# Substitutions in a minibinder against a bacterial ankyrin repeat protein

The surface covered by the binder, on a bacterial ankyrin repeat domain-containing protein, ran from the target's N-terminal helix past an exposed tryptophan to a largely nonpolar patch of isoleucine, proline, valine and methionine. Several charged side chains also lay along it.

Target sequence: MVKEFVIAAHGNLEKTKVMLAAEPGLVNATWDWGGGDFEQAIGGAGHMGRKDIADFLISQGARMDIFVAAMLGDLDLVKAWLQAQPHQATARGPHGIPLLVHAQMGAKNGVKEASGVVEFLQSMAASQKA

Starting minibinder, 65 residues: QENEMKYIFYYDKKEGKYKIEMYDDDGNLLFERVKSKKSFEGLFEIMLEFPPNNKIKVEVKKIKQ

Predicted structure:
């Protein structure tokens, strides 16, 4: 049930809604893909750039992280997170997917504000090259 | 070849490791990751159901020494 729900949240909004209505406890349920590769439903929506699924899950009490915030284009929240937890800049989300890639997937899928996060993260990386 | 976002799933015989690579629409490598066999298979299952471009591209790489 948890695995099926996490998979659904990668691209099937209607199935995500149906499953969560039947089992509300799934909202923050976590699946271990193996070797400690943990994923919650909202994480799947995050790296797939599915703002519609992420917004639905948030409305139902799903916990946010910096990866989802980056996909959603919330630059102020991303900045605040990195100010508090600088090491998250090089952290990897589910499947080992980098923070920047989450923002890129949001931008690719029409989340306009995610482009601002892409630019911010790229400019931060460039400043650290010297 | 088409400029499509894609995942490549392969086994690196030299290192004995399962790996994924992700490419953007321009063919640039976005990231690569060594994964456990189970985690590798899990992401492959996701990509079969939700392929980025309604197509599935699976490549078997033979890594030369």
């Amino acid at each position: 049930m948890v695995k099926e729900f996490v998979i659904a949240a990668h691209g099937n909004l209607e199935k995500t809604k149906v499953m969560l209505a039947a089992e509300p406890g799934l909202v923050n349920a976590t699946w271990d893909w193996g070797g400690g590769d943990f994923e919650q439903a909202i994480g799947g929506a995050g790296h797939m750039g599915r703002k519609d699924i992420a917004d639905f899950l948030i409305s139902q009490g799903a916990r946010m992280d910096i990866f989802v915030a980056a996909m959603l284009g919330d630059l102020d929240l991303v900045k605040a997170w990195l100010q508090a937890q600088p090491h998250q800049a090089t952290a990897r989300g589910p499947h080992g997917i980098p923070l920047l890639v989450h923002a890129q997937m949001g931008a690719k899928n029409g989340v306009k504000e995610a482009s601002g996060v892409v630019e911010f993260l790229q400019s931060m990386a460039a400043s650290q090259k010297a | 070849q088409e400029n499509e976002m894609k995942y490549i799933f392969y086994y690196d015989k030299k290192e004995g490791k399962y790996k994924i690579e992700m490419y953007d629409d321009d063919g640039n490598l976005l990231f690569e990751r060594v994964k456990s066999k189970k985690s590798f298979e899990g992401l492959f299952e996701i990509m079969l159901e939700f392929p980025p471009n309604n197509k599935i591209k699976v490549e078997v790489k033979k890594i030369k020494q």

The starting binder used both its helix and its sheet. On the helix, Ser39, Leu43, Ile46, Met47 and Phe50 met a stretch of the target that included Ile7, His10, Trp33, Met48 and His95. On the sheet, Met5, Met22 and Phe31 covered the nonpolar patch, formed by target Ile97, Pro98, Val101 and Met105. Binder Asp25, Lys35 and Glu45 made salt bridges with target Lys108, Asp37 and Lys3, respectively.

All structures were computed, and every outcome is a prediction drawn from a modelled interface rather than a measurement. A script chose the substitutions, and each mutant was built on and compared with the working design, the best design up to that point.

## 1. F50Y

With F50Y the modelled interface deteriorated, and the starting design was kept. Phe50, on the binder's helix, had rested against target Ile7, His10, Gly11 and Asn12. Tyrosine kept these neighbours and added target Ala8. Elsewhere, binder Leu30 and Phe31 reached target Gln104 and Val101, respectively, while binder Met5 left target Met105. One possible explanation is that the new hydroxyl was partly shielded from water without gaining a hydrogen-bond partner.

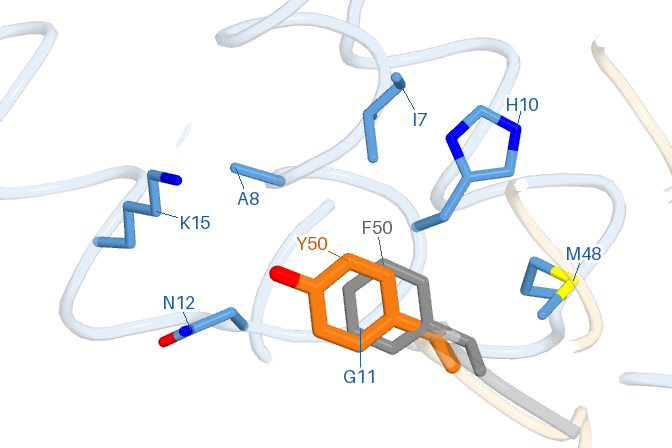
F50Y, with the old side chain gray, the new one orange and target residues blue, among them Ile7, Ala8, His10, Gly11 and Asn12. These views use one predicted model apiece and draw its polar contacts as dashes; the description keeps to bonds found in a majority of the models.

## 2. M22R/F31V

The pair M22R/F31V was predicted to be very harmful and was discarded. From the binder's second and third strands, Met22 had covered target Val101 and Met105, and Phe31 had covered target Ile97 and Pro98. The mutant could not be placed reliably on the target. A charge facing this nonpolar patch, the loss of the aromatic ring, or both could have been responsible.

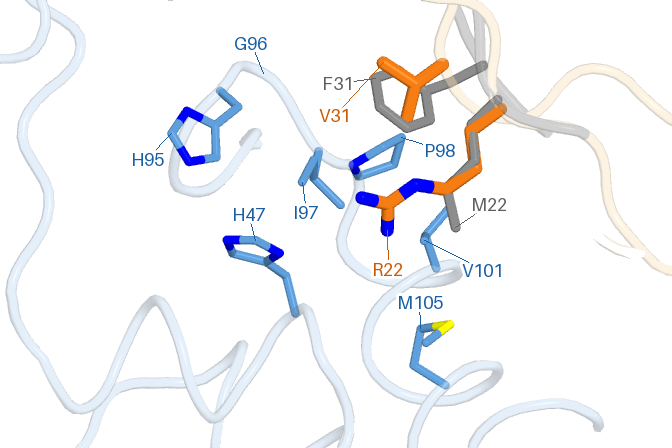
M22R/F31V, with target residues including Ile97, Pro98, Val101 and Met105.

## 3. P51G

P51G improved the modelled interface greatly, and this mutant became the working design. Neither proline nor glycine at this position, late in the binder's helix, made steady contact with the target. However, Asn54 in the following loop now lay against target Met48 and hydrogen-bonded to its backbone and to target Asn109, while binder Met22 lost contact with target Met105. Proline restricts the backbone and glycine frees it, so the substitution probably let the loop settle onto the target.

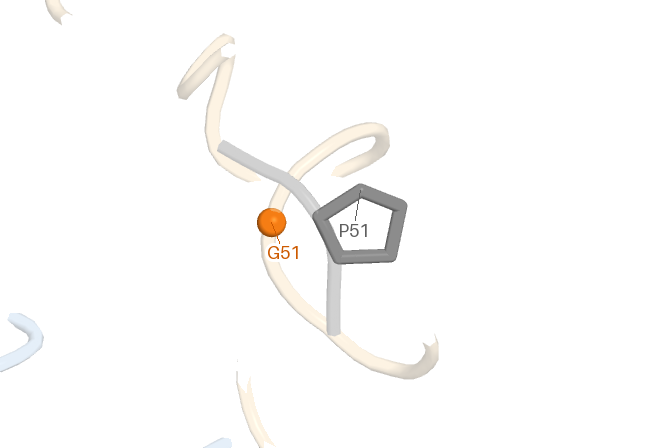
P51G, with no target residue near enough to be drawn.

## 4. S39A/M47L

S39A/M47L, both in the binder's helix, left the modelled interface essentially unchanged and was not adopted. Alanine lost the serine's hydrogen bond and packing with target Asp37, but stayed against target Trp33 and kept the hydrogen bond between their backbones, which needs no hydroxyl. Leucine took over the methionine's contact with target Met48, as suits a nonpolar residue of similar size. Binder Leu30 also gained contact with target Val101, and binder Lys38 with target Trp33.

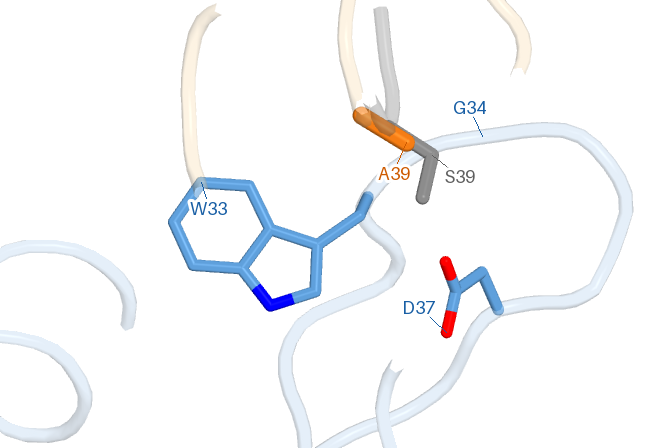
S39A beside target Trp33, Gly34 and Asp37.

## 5. F31A

The modelled interface deteriorated sharply with F31A, which was rejected. The phenylalanine on the binder's third strand had lain over target Ile97 and Pro98, and without it no dependable arrangement of the complex emerged. Alanine offers only a methyl group, so the result suggests that the ring's broad nonpolar face anchored the sheet to the target.

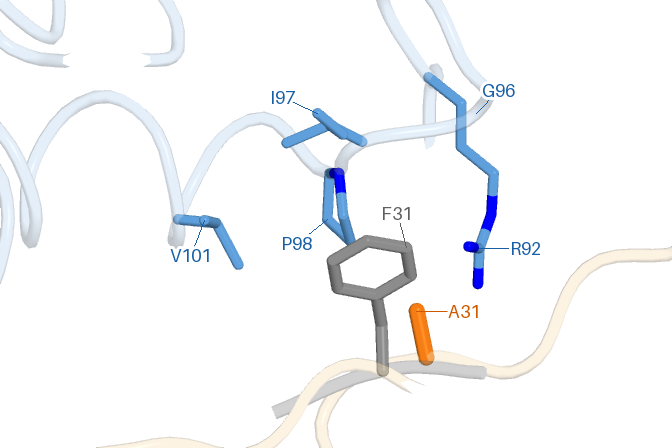
F31A, with target Arg92, Gly96, Ile97, Pro98 and Val101.

## 6. M22N/K35E

M22N/K35E was predicted to be severely harmful, so the working design stood. Binder Met22 had touched target Val101, while Lys35, in the loop before the binder's helix, had formed a salt bridge with target Asp37 and a hydrogen bond to the backbone of target His95. The mutant's position on the target was uncertain. Asparagine may have been too polar for the valine, and glutamate may have been repelled by the aspartate, but the effects could not be separated.

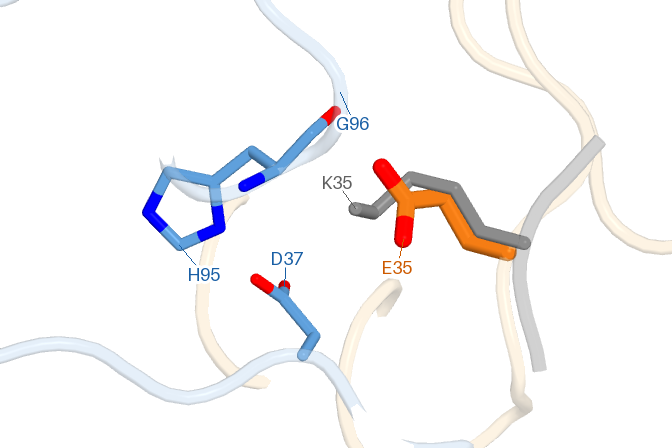
K35E near target Asp37, His95 and Gly96.

## 7. I20V/M22L

Predicted to be helpful, I20V/M22L was carried forward alongside P51G. Both positions lie on the binder's second strand. Ile20 had only grazed target His95, and valine made no consistent contact. Met22 had rested on target Val101, whereas leucine lightly brushed both that residue and target Met105. These contacts do not explain the gain, and neither substitution can be credited alone.

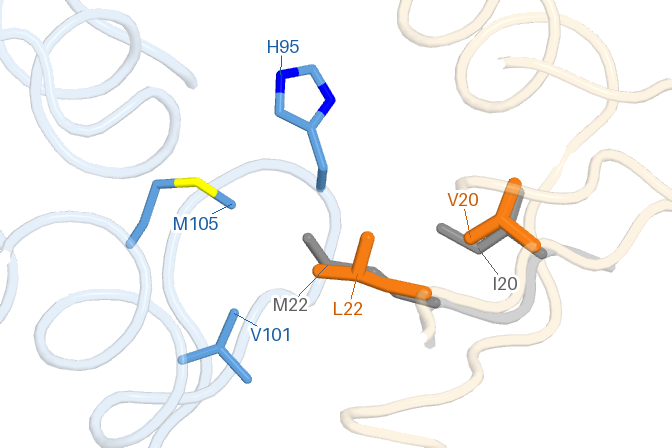
I20V/M22L, with target His95, Val101 and Met105.

## 8. N54L

N54L caused the modelled interface to deteriorate and was dropped. In the loop after the binder's helix, leucine preserved the contact with target Met48 and the hydrogen bond from its own backbone to target Lys108. Lacking an amide side chain, it lost the asparagine's hydrogen bonds to the Met48 backbone and to target Asn109, which was the likely cost.

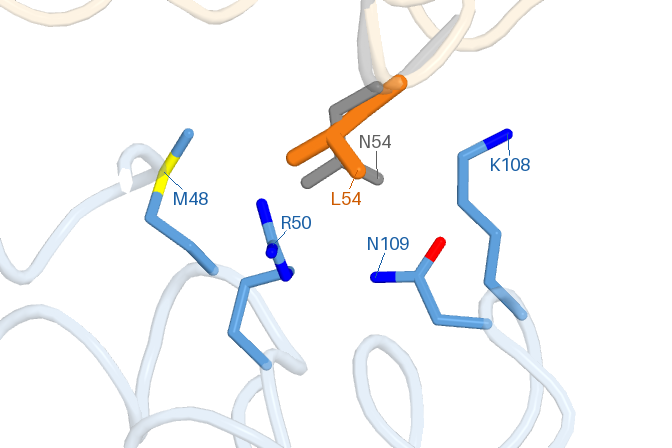
N54L among target Met48, Arg50, Lys108 and Asn109.

## 9. K38R

K38R was predicted to be harmless, though it offered no advantage and was not kept. Lys38, early in the binder's helix, had made only glancing contact with target Trp33. Arginine, whose flat guanidinium group suits both aromatic rings and carbonyls, lay against the tryptophan and hydrogen-bonded to the backbone of target Asp32. The added contacts apparently counted for little.

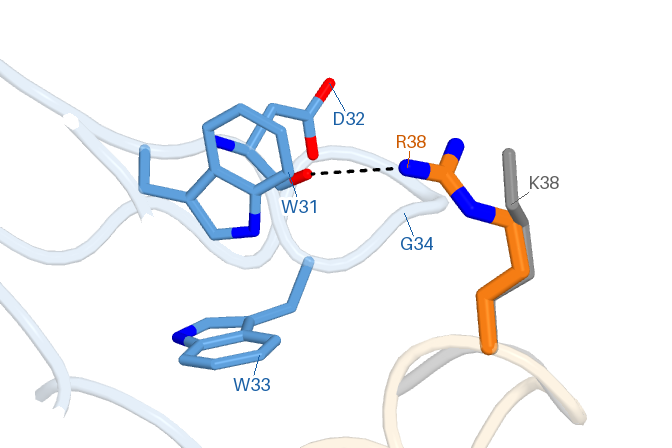
K38R alongside target Trp31, Asp32, Trp33 and Gly34.

## 10. K35L/K38R

The modelled interface held steady under K35L/K38R, and the working design was retained. In the binder's loop, Leu35 gave up the salt bridge to target Asp37 and the hydrogen bond to target His95, leaning on that histidine instead. Binder Arg38 again bonded to the backbone of target Asp32 and touched target Trp33 and Gly34, and binder Ser39 gained a hydrogen bond to the Gly34 backbone. Gains may have offset losses, or both may have been minor.

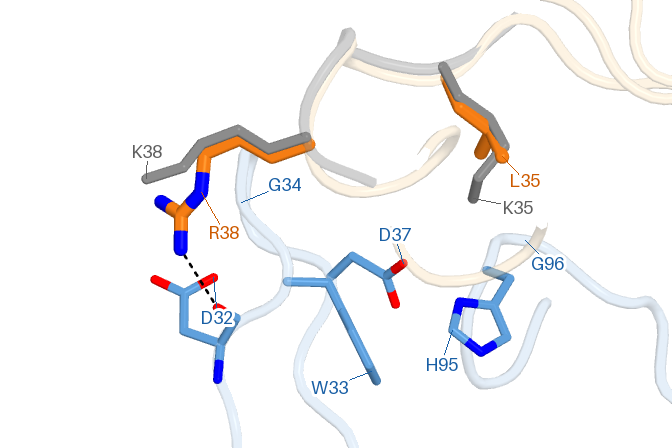
K35L/K38R, with target residues including Asp32, Trp33, Gly34, Asp37 and His95.

## 11. S36A

S36A made no appreciable difference to the modelled interface and was set aside. The serine, in the loop before the binder's helix, had skimmed target Gly34, and alanine skimmed target Gly35 instead. So peripheral a hydroxyl seems to have contributed little.

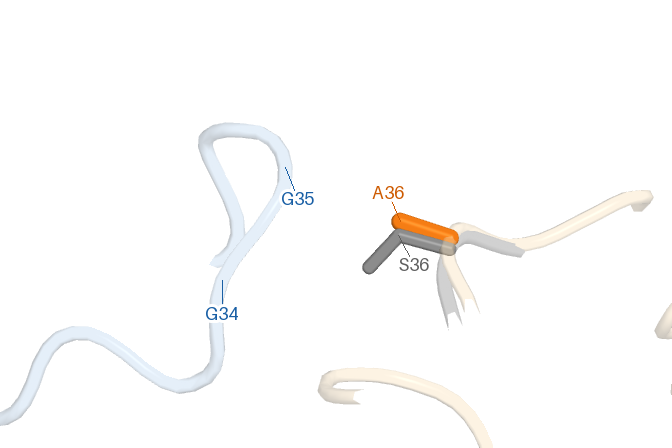
S36A next to target Gly34 and Gly35.

## 12. K35L

On its own, K35L was predicted to be harmless, but it was not taken forward. Leucine again traded the lysine's polar bonds with target Asp37 and His95 for packing against the histidine, and binder Glu45 lost its salt bridge to target Lys3. The substitution therefore needed no compensation from K38R. Surface salt bridges often yield little net benefit because water solvates the separated charges well, which may have applied here.

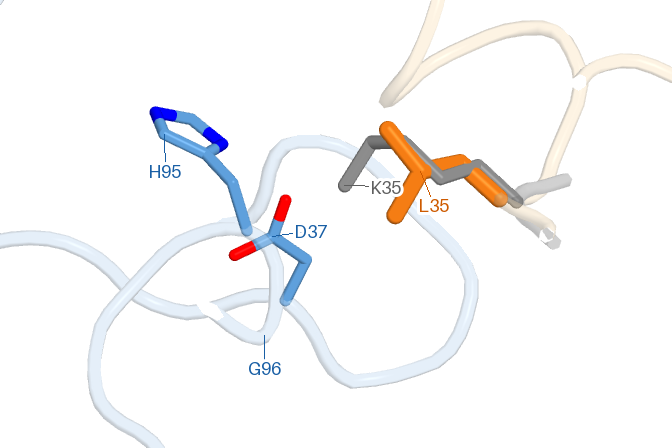
K35L facing target Asp37, His95 and Gly96.

## 13. K55W

The prediction for K55W was harmful, and lysine was retained. Both residues at this binder loop position made only faint contact with target Lys108. That lysine gained a salt bridge with binder Asp25 but lost its hydrogen bond with the backbone of binder Asn54. The bulky indole may have unsettled the loop without finding a surface of its own to cover.

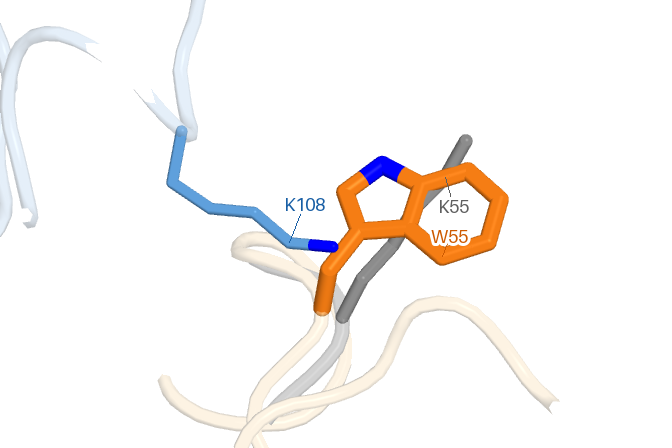
K55W near target Lys108.

## 14. K35L/N54L

When K35L/N54L was introduced, the modelled interface deteriorated, and the pair was rejected. The leucines, in the loops flanking the binder's helix, touched target His95 and Met48, but the former side-chain bonds to those residues and to target Asp37 and Asn109 were gone. Elsewhere, binder Ser36 bonded to the backbone of target Gly34, binder Ile56 met target Lys108, and binder Glu45 lost its salt bridge to target Lys3. The single mutants point to N54L as the probable cause.

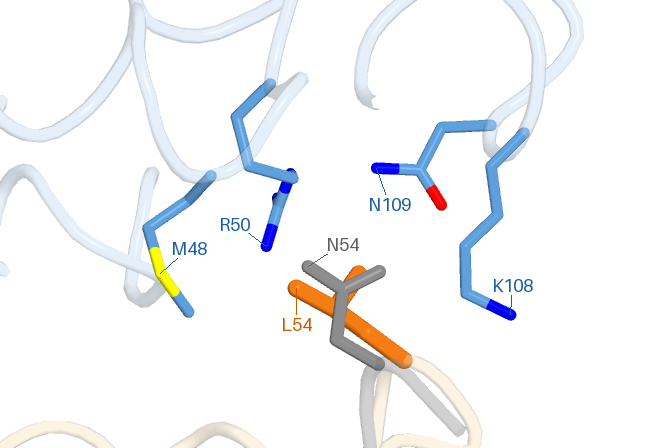
N54L in the double mutant, with target Met48, Arg50, Lys108 and Asn109.

## 15. F31R

F31R was predicted to be highly harmful and went no further. In the working design, Phe31 extended from the sheet over target Ile97, Pro98 and Val101. With arginine there, no trustworthy placement of the binder was found. Arginine is large, but these nonpolar neighbours presumably offered nothing to stabilize its charge.

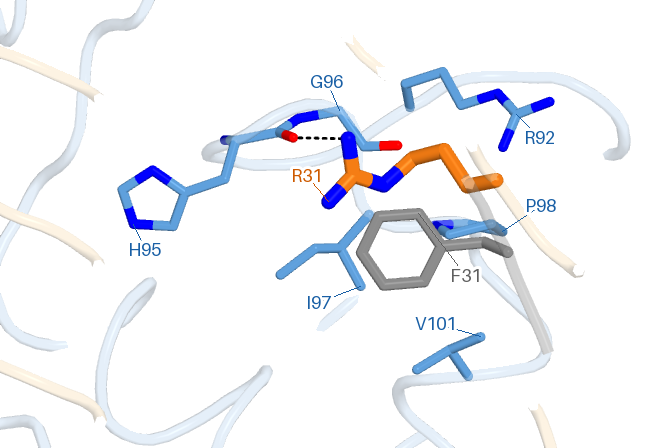
F31R, with target residues including Arg92, Ile97, Pro98 and Val101.

## 16. F31I

With F31I, the modelled interface deteriorated markedly, and phenylalanine stayed. Isoleucine reached the same target residues from the third strand, namely Ile97, Pro98 and Val101, so the contacts alone do not account for the loss. Nonpolar character was evidently insufficient, and a smaller, branched side chain may cover this patch less closely than a flat ring.

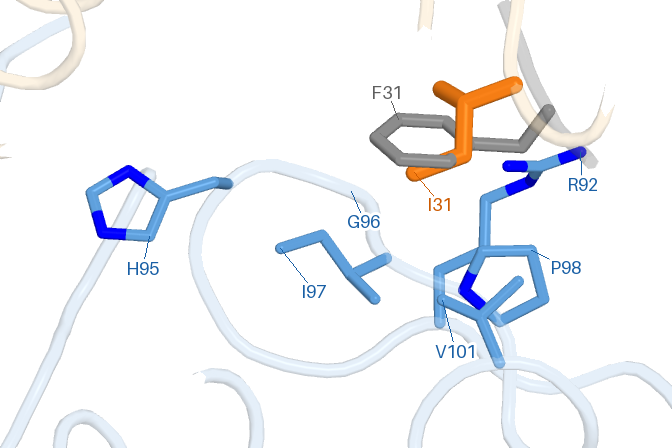
F31I, with nearby target residues including Ile97, Pro98 and Val101.

## 17. K35L/N53G

K35L/N53G left the modelled interface much as it was, and neither substitution was adopted. Binder Leu35 once more lay against target His95, replacing the lysine's bonds to that residue and to target Asp37. Position 53, in the loop after the binder's helix, had no lasting target contact as asparagine or glycine, and any added flexibility brought no evident benefit.

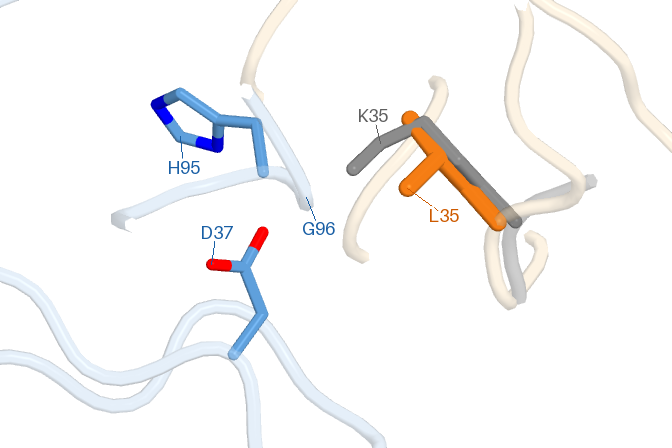
K35L in the double mutant, with target Asp37, His95 and Gly96.

## 18. E45Q

E45Q was predicted to be harmless but did not displace the working design. Glu45, on the binder's helix, had formed a salt bridge with target Lys3, whereas the neutral glutamine only brushed target Lys3 and Ile7. This charge pair appeared to be dispensable.

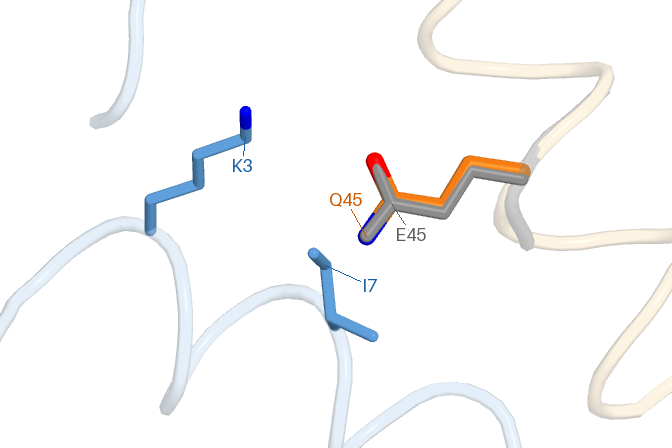
E45Q beside target Lys3 and Ile7.

## 19. M47F

M47F brought a large deterioration of the modelled interface and was discarded. Met47, on the binder's helix, had rested against target Met48, and phenylalanine touched both that residue and target His47. Since leucine had been tolerated here alongside S39A, the rigid, wider ring may have fitted poorly in a space suited to an aliphatic chain.

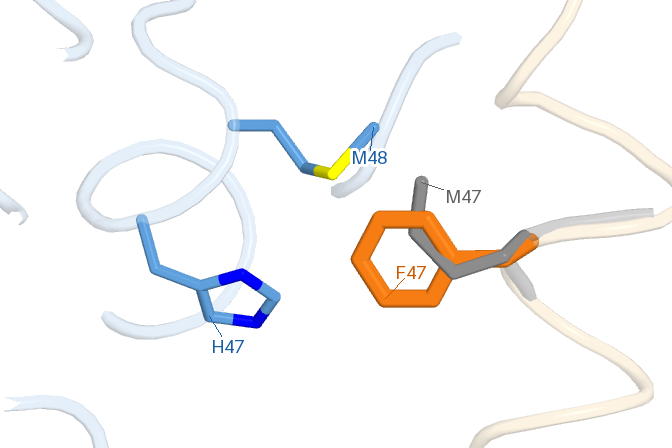
M47F against target His47 and Met48.

## The final design and what the target favors

The best design overall was mutant 7, carrying I20V/M22L/P51G. Its modelled interface was greatly improved over the start and was predicted with confidence.

Final sequence: QENEMKYIFYYDKKEGKYKVELYDDDGNLLFERVKSKKSFEGLFEIMLEFGPNNKIKVEVKKIKQ

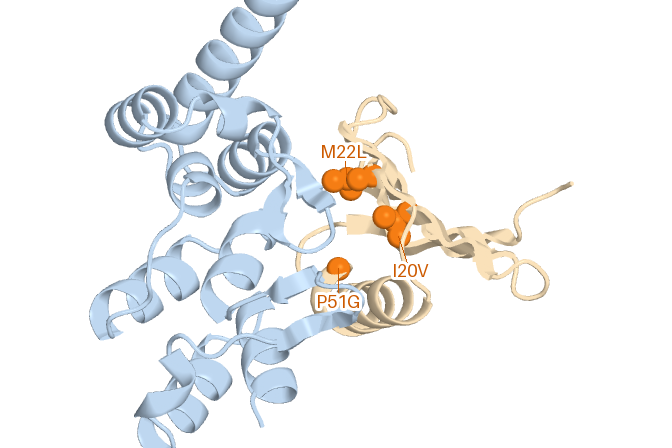
The final complex, with the target pale blue, the binder pale orange and the side chains that differ from the start as orange spheres.

The predictions favor a binder with phenylalanine at position 31, covering target Ile97, Pro98 and Val101; small, branched and charged replacements all fared far worse. They also favor asparagine at binder position 54, hydrogen-bonding to target Asn109 and the Met48 backbone, with glycine rather than proline at 51, which appeared to bring that loop into reach. On the binder's helix, phenylalanine was preferred at 50, facing target Ile7 and His10, and methionine or probably leucine at 47, facing target Met48. Binder Val20 and Leu22 were favored as a pair. Binder Met5, Arg33, Leu43, Ile46 and Ile56 also lined the final interface but were never varied.

The salt bridges from binder Lys35 and Glu45 could be given up at little predicted cost, and extra contacts from position 38 brought no clear gain. The predictions argue against tyrosine at binder position 50, phenylalanine at 47, leucine at 54 and tryptophan at 55. Polar or charged residues at 22 and glutamate at 35 are also suspect, although they were tested only in double mutants.